# Editing a nanobody against FliJ

The target is the flagellar export protein FliJ from Palleronia pelagia.

Target sequence: MSGRRDGNLAGMADLAGMIRDSELAKVARTLQHMARIEADIARLRDSLARRGAEGDLDAARQTGMDLVWAGQVDAQIRRKLGQLAALRASHEAALSDARRAFGRAEVLSKLSEAARQGKRR

Starting nanobody, numbered sequentially along the chain: EVQLVESGGGLVQPGGSLRLSCAASGFTISDDIMAWFRQAPGKEREGVSGIDAYDGGTYYADSVKGRFTISSDNAKNTVYLQMNSLRPEDTAVYYCARSLSFGDNPLSRGSIDYWGKGTLVTVSS

Folding the sequences together gives this model.
Amino acid sequence: MSGRRDGNLAGMADLAGMIRDSELAKVARTLQHMARIEADIARLRDSLARRGAEGDLDAARQTGMDLVWAGQVDAQIRRKLGQLAALRASHEAALSDARRAFGRAEVLSKLSEAARQGKRR
Amino acid sequence: EVQLVESGGGLVQPGGSLRLSCAASGFTISDDIMAWFRQAPGKEREGVSGIDAYDGGTYYADSVKGRFTISSDNAKNTVYLQMNSLRPEDTAVYYCARSLSFGDNPLSRGSIDYWGKGTLVTVSS
Repeated sequence: MSGRRDGNLAGMADLAGMIRDSELAKVARTLQHMARIEADIARLRDSLARRGAEGDLDAARQTGMDLVWAGQVDAQIRRKLGQLAALRASHEAALSDARRAFGRAEVLSKLSEAARQGKRR
Repeated sequence: EVQLVESGGGLVQPGGSLRLSCAASGFTISDDIMAWFRQAPGKEREGVSGIDAYDGGTYYADSVKGRFTISSDNAKNTVYLQMNSLRPEDTAVYYCARSLSFGDNPLSRGSIDYWGKGTLVTVSS
């Protein structure tokens, strides 16, 4: 009875550790994707700023095509900001899940360790 | 630079099979969710199949379940779509896509941050 319970606790602790690692990987992936989108937005904003400065110095380049282009870049930025907001929400959920998985793995590891130490006594 | 290059499209008779490939470069597919979408003439681009290469989870649109199989070869950084029992309504341009990691539906167009150029599949007698 005790040996089977100890083996079950060890198996449960191993599984909980694997779940914790999976949840941490999800957190890392959302961070990576947020950073990717933030860099894209920064690049697009820098593109608008550079073109605007050049347009001020070259009036012949201030055509309807510049306005269309700027509108298209603005639309891309708005879309990416929406994606970033969704990623931030997903990241908060992933953090919450990871904290629960981490806590469960810690508890099962301590219970498994205590069962082993009690058995040795 | 991110690139997604689709290949394997072509003309096939109803009931036939094709295997599409998507070679990725500029990122590692095992860190991302990859998807196939398709667009038939006059229709919106729709999700077909997806794979989370990290945990091997796969997703299929109801219209292709049991006929299409998505897979990946992480060593070749390539995603595949095996299409069996093809029907005329499967005729479309097929796009490989990289999906952002939000929600549990990688077949949403809103989750896609990079699209391939597409490969044409025609199913006709």

All structures and effects on binding here are a model's predictions, and none has been measured.

## 1. G103S

The CDR3 edit G103S gives a much poorer predicted binder. G103 only grazes target S90, and with serine the nanobody has no reliable placement. So small a contact hardly explains this; the loop may need glycine's backbone freedom.

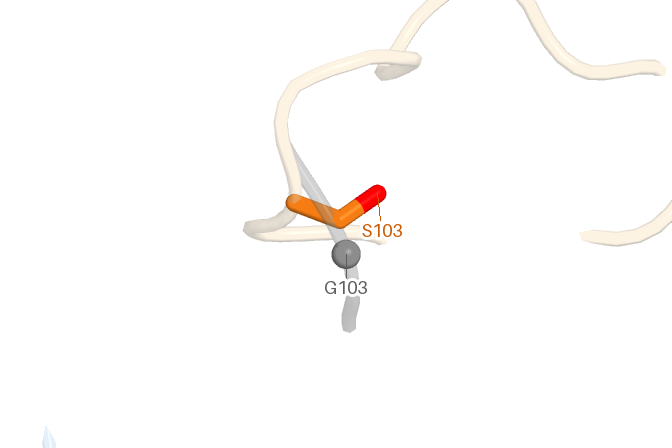
G103S, with no target residue near enough to draw; in close-ups, old side chains are gray, new ones orange and target residues blue. The close-ups each come from a single predicted structure, whose polar contacts are dashed; the description keeps to bonds found in a majority of the models.

## 2. Y54W and L100I

With Y54W in CDR2 and L100I in CDR3, the mutant ranks far below the baseline. Y54 brushes target A25 and R29, while L100 rests against target H33, I37, Q83 and L87. The new binding mode is uncertain. Either tryptophan's bulk or isoleucine's branch near the backbone could spoil the fit.

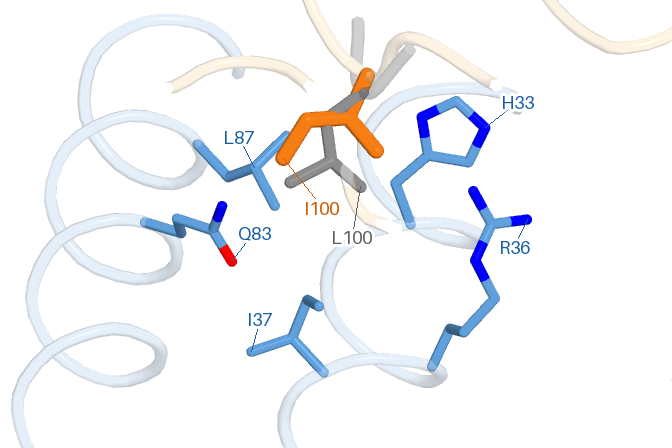
L100I with target H33, R36, I37, Q83 and L87.

## 3. D31L and S101D

Predicted affinity decreases sharply with D31L in CDR1 and S101D in CDR3. D31 lightly contacts target R29 and H33; S101 lies against that arginine and makes a backbone hydrogen bond to the histidine. Aspartate might seem suited to a nearby arginine, but the mutant finds no dependable pose, and either edit could be responsible.

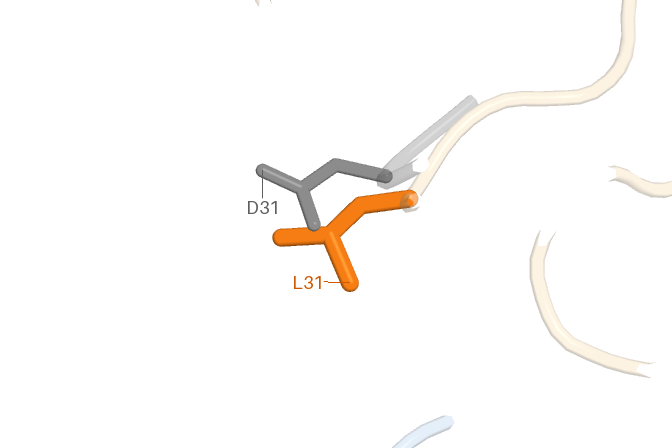
D31L, with no target residue within drawing range.

## 4. D32Y and G110I

Together, D32Y in CDR1 and G110I in CDR3 give a better predicted binder. D32 has a hydrogen bond to target H33 and a salt bridge to target R36; tyrosine instead lies against the histidine and hydrogen-bonds to the arginine. I110 keeps glycine's backbone hydrogen bond to target Q83 and adds packing against target G82 and Q83.

Elsewhere, binder S30 gains a backbone hydrogen bond to target R29 and binder D55 a hydrogen bond to target S22, while binder S101 loses its bond to target H33. Greater buried surface may outweigh the lost salt bridge, though the edits' shares are unknown. Both enter the baseline.

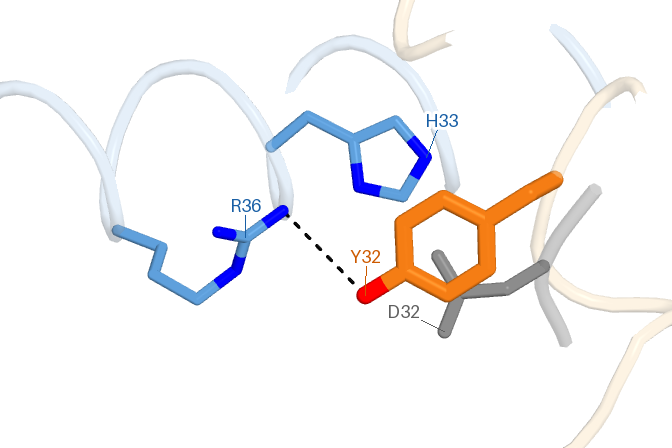
D32Y with target H33 and R36.

## 5. D31I and D113K

The mutant carrying D31I and the CDR3 edit D113K is predicted to bind far more weakly. In the baseline, D31 makes a backbone hydrogen bond to target H33 and D113 a salt bridge to target R36. No trustworthy complex emerges. Lysine could repel that arginine, although D31I may also contribute.

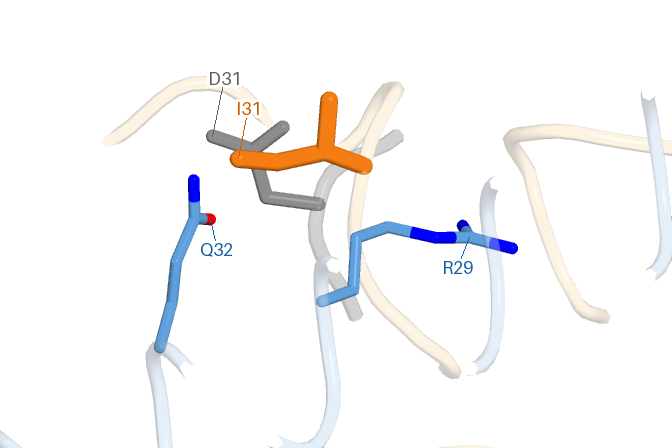
D31I with target R29 and Q32.

## 6. L100Q

L100Q alone ranks much lower. Leucine nestles among target H33, I37 and L87, whereas glutamine leaves the pose unresolved. A polar amide probably suits this largely hydrophobic patch poorly, and the earlier mutant containing L100I hints that shape could matter too.

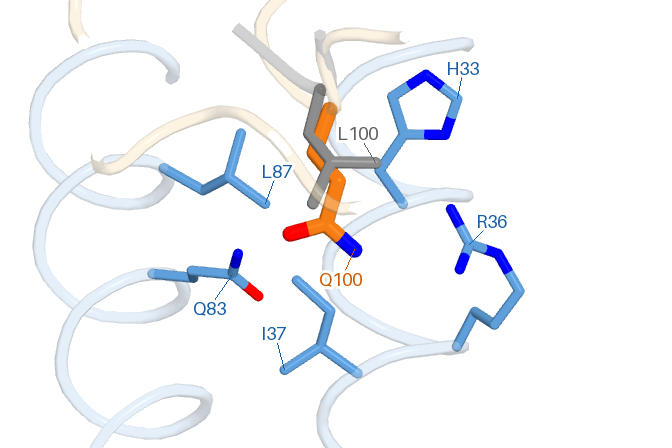
L100Q with target H33, R36, I37, Q83 and L87.

## 7. D55Q

In CDR2, D55Q causes a large decrease in predicted affinity. Aspartate hydrogen-bonds to target S22 and pairs with the positive charge of target K26. Glutamine is longer and neutral, and the model no longer places the nanobody convincingly. Losing the salt bridge is a likely cause.

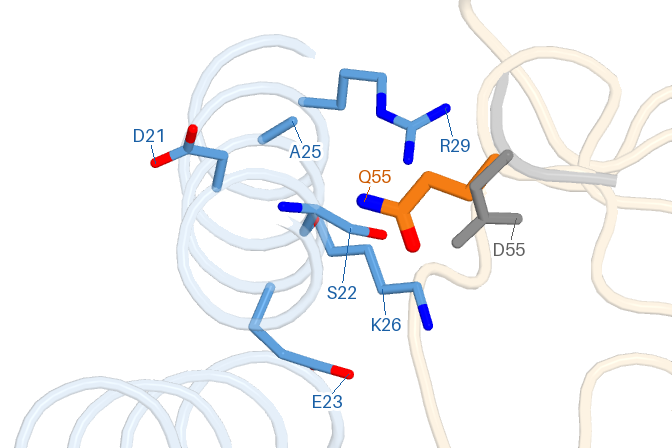
D55Q with target S22, K26, R29 and their neighbors.

## 8. R109P

With R109P in CDR3, the nanobody is predicted to bind more tightly. Neither residue contacts the target consistently, so contacts do not explain the gain. Proline may stiffen the loop beside binder I110, or removing a positive charge may help near this arginine-rich surface. The edit joins the baseline.

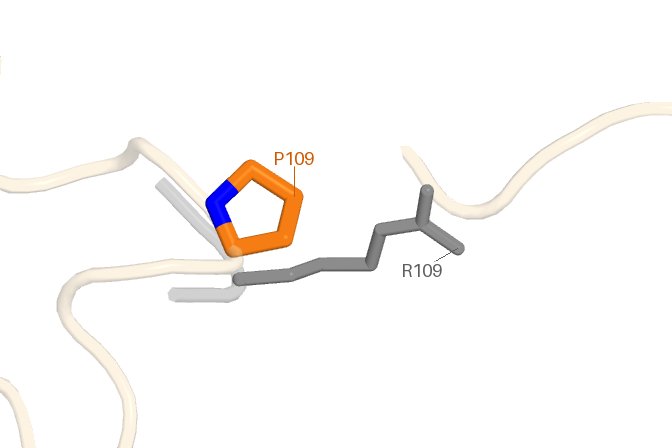
R109P, with no target residue close enough to show.

## 9. Y32V and L100I

Combining Y32V with L100I gives a far poorer predicted binder, with no settled pose. Valine lacks the ring that Y32 lays against target H33 and the hydroxyl that can bond to target R36. Isoleucine also reshapes the side chain facing target H33, I37 and L87. L100I again has a partner, so its own cost is unknown.

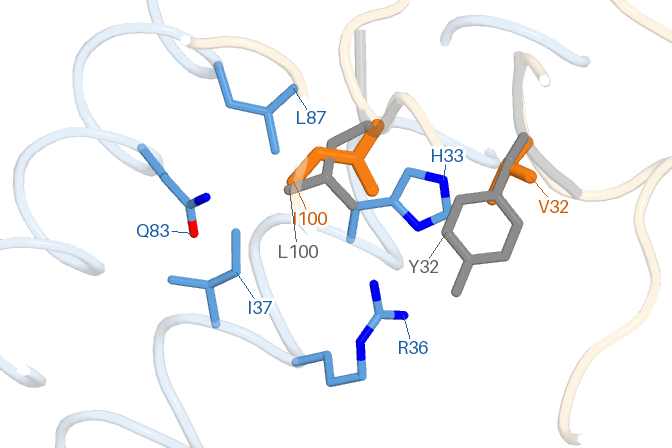
L100I and Y32V with target H33, R36, I37, Q83 and L87.

## 10. Y54R and G103R

The pair Y54R and G103R ranks well below the baseline. Y54 now sits against target A25 and R29, and G103 still just reaches target S90. The mutant's placement is unreliable. Arginine at 54 could be repelled by target R29, while at 103 it would restrict the backbone, as serine may have done.

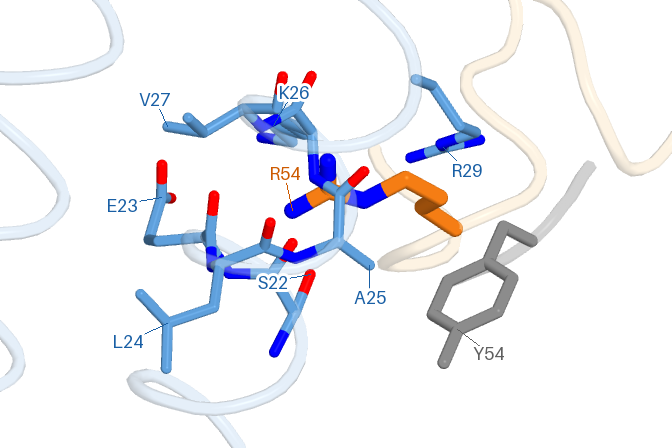
Y54R with target A25, K26, R29 and surrounding residues.

## 11. I110V and D113L

Predicted affinity decreases steeply with I110V and D113L. I110 covers target G82 and Q83, while D113 only skims target R36 and Q83 in this baseline. The mutant yields no credible pose. Valine offers less packing surface and leucine removes a negative charge near the arginine; either could matter.

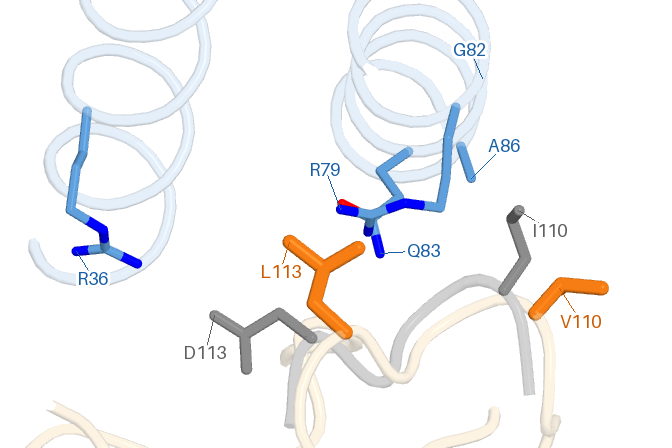
I110V and D113L with target R36, R79, G82, Q83 and A86.

## 12. Y32D and D52E

Y32D, paired with D52E in CDR2, is predicted to bind much more weakly, and its orientation is uncertain. The reversion removes the ring against target H33, while glutamate lengthens the side chain that forms a salt bridge with target R29. The starting design docks with D32, so the reversion alone may not explain the lost pose.

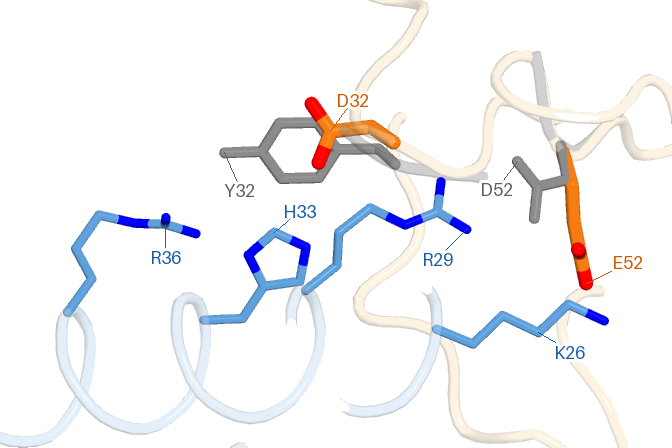
Y32D and D52E with target K26, R29, H33 and R36.

## 13. I33V and S101L

The mutant with I33V in CDR1 and S101L ranks higher. Binder position 33 has no persistent target contact before or after. S101, which by now hydrogen-bonds to target S90, gives way to a leucine lying against target A86 and L87. Binder I110 regains its backbone hydrogen bond to target Q83, and binder D113 its salt bridge to target R36.

Covering the nonpolar patch is a plausible source of the gain, though I33V could help indirectly. Both edits are carried into the baseline.

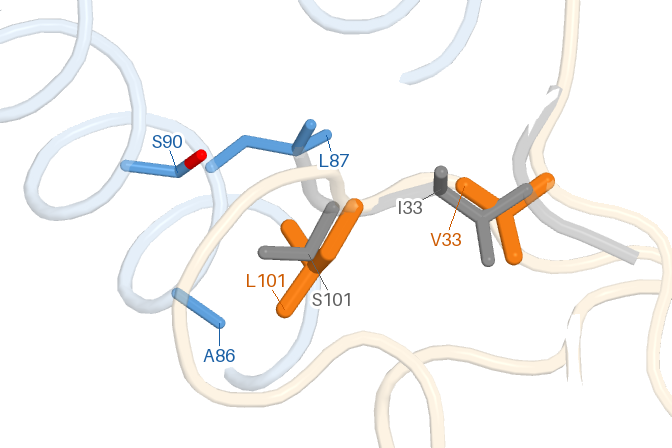
S101L and I33V with target A86, L87 and S90.

## 14. Y54S and R98H

A much poorer predicted binder results from Y54S with the CDR3 edit R98H. Serine gives up the ring that meets target A25 and R29. Histidine should ease the like-charge pairing of binder R98 with target R36, yet no firm pose appears. Lost packing or a structural role for R98 could be the reason.

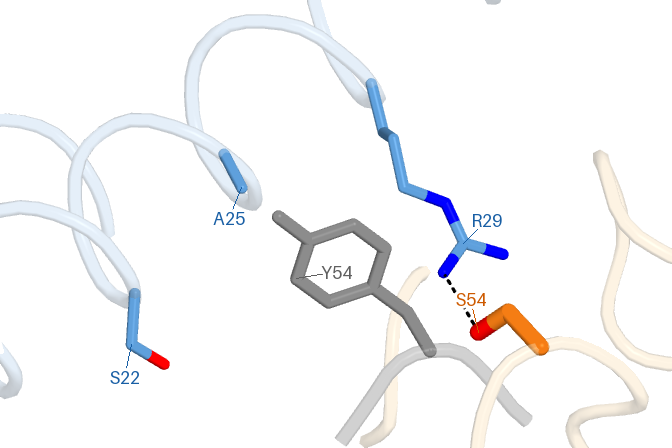
Y54S with target S22, A25 and R29.

## 15. Y54M

On its own, Y54M decreases predicted affinity greatly. Methionine still lies against target A25 and R29, but binder D55 loses its hydrogen bond to target S22, and binder F102 its packing against target K26. Tyrosine's particular shape may hold these neighbors in place.

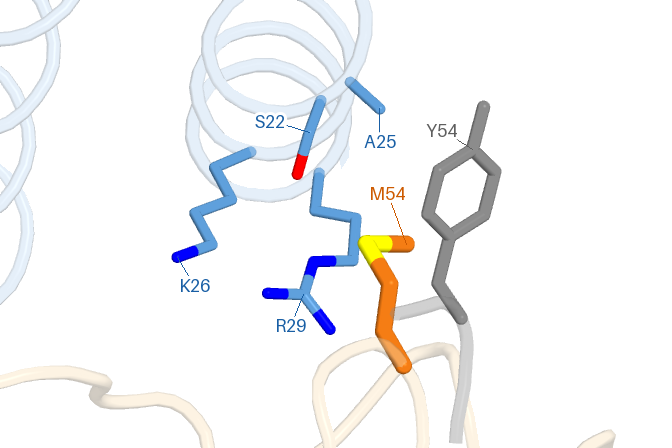
Y54M with target S22, A25, K26 and R29.

## 16. Y54L and F102P

Y54L together with F102P in CDR3 ranks far lower. Leucine keeps tyrosine's contacts and also reaches target K26. Binder D55 gains packing against that lysine but again loses its bond to target S22. Where F102 spreads across target K26, R29 and H33, proline only brushes target R29 and S90. The new contacts apparently cannot compensate for these losses.

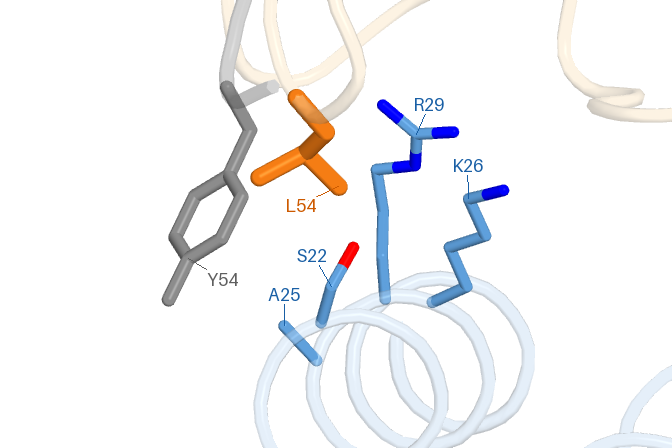
Y54L with target S22, A25, K26 and R29.

## 17. Y32F and I110T

With Y32F and I110T, the nanobody is predicted to bind far more weakly and lacks a reliable pose. Phenylalanine retains a ring like the one Y32 sets against target H33, but drops the hydroxyl. Threonine puts a smaller, polar side chain where I110 meets target G82 and Q83. The two effects cannot be separated.

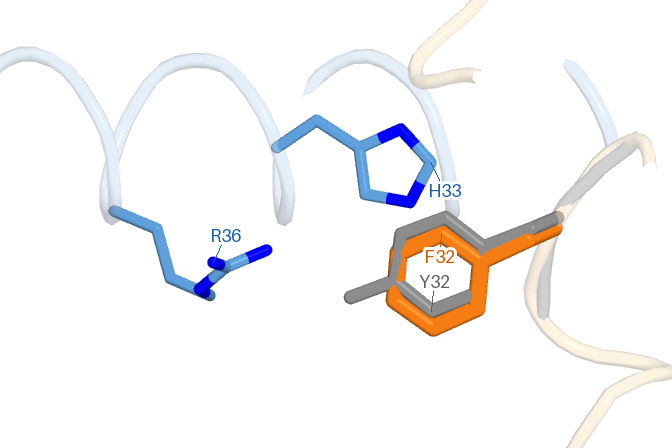
Y32F with target H33 and R36.

## What the predictions favor

The best design is mutant 13, carrying D32Y, I33V, S101L, R109P and G110I. It ranks far above the start, with moderate confidence in its predicted interface.

Final sequence: EVQLVESGGGLVQPGGSLRLSCAASGFTISDYVMAWFRQAPGKEREGVSGIDAYDGGTYYADSVKGRFTISSDNAKNTVYLQMNSLRPEDTAVYYCARSLLFGDNPLSPISIDYWGKGTLVTVSS

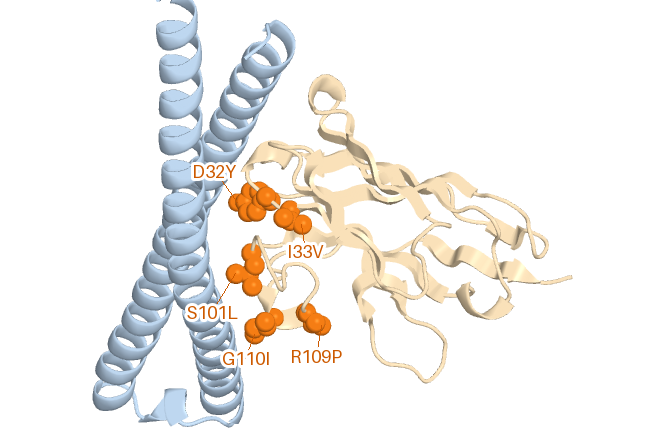
The final complex, with the target pale blue, the binder pale orange and side chains that differ from the start as orange spheres.

On this helical surface, the predictions favor nonpolar side chains in CDR3: L100 against target H33, I37, Q83 and L87, L101 against target A86 and L87, and I110 over target G82 and Q83. They also favor aromatic rings, with binder Y32 on target H33, binder Y54 on target A25 and R29, and binder F102 across target K26, R29 and H33.

Binder aspartates 52, 55 and 113 match target R29, K26 and R36, respectively. Backbone hydrogen bonds to target R29, H33 and Q83 complete the fit, and G103 and P109 may support the loop's shape.

The clearest things to avoid are a polar amide at binder position 100, loss of aspartate at 55, and replacing Y54 or G103. Other preferences rest on paired edits or modelled contacts and are less certain.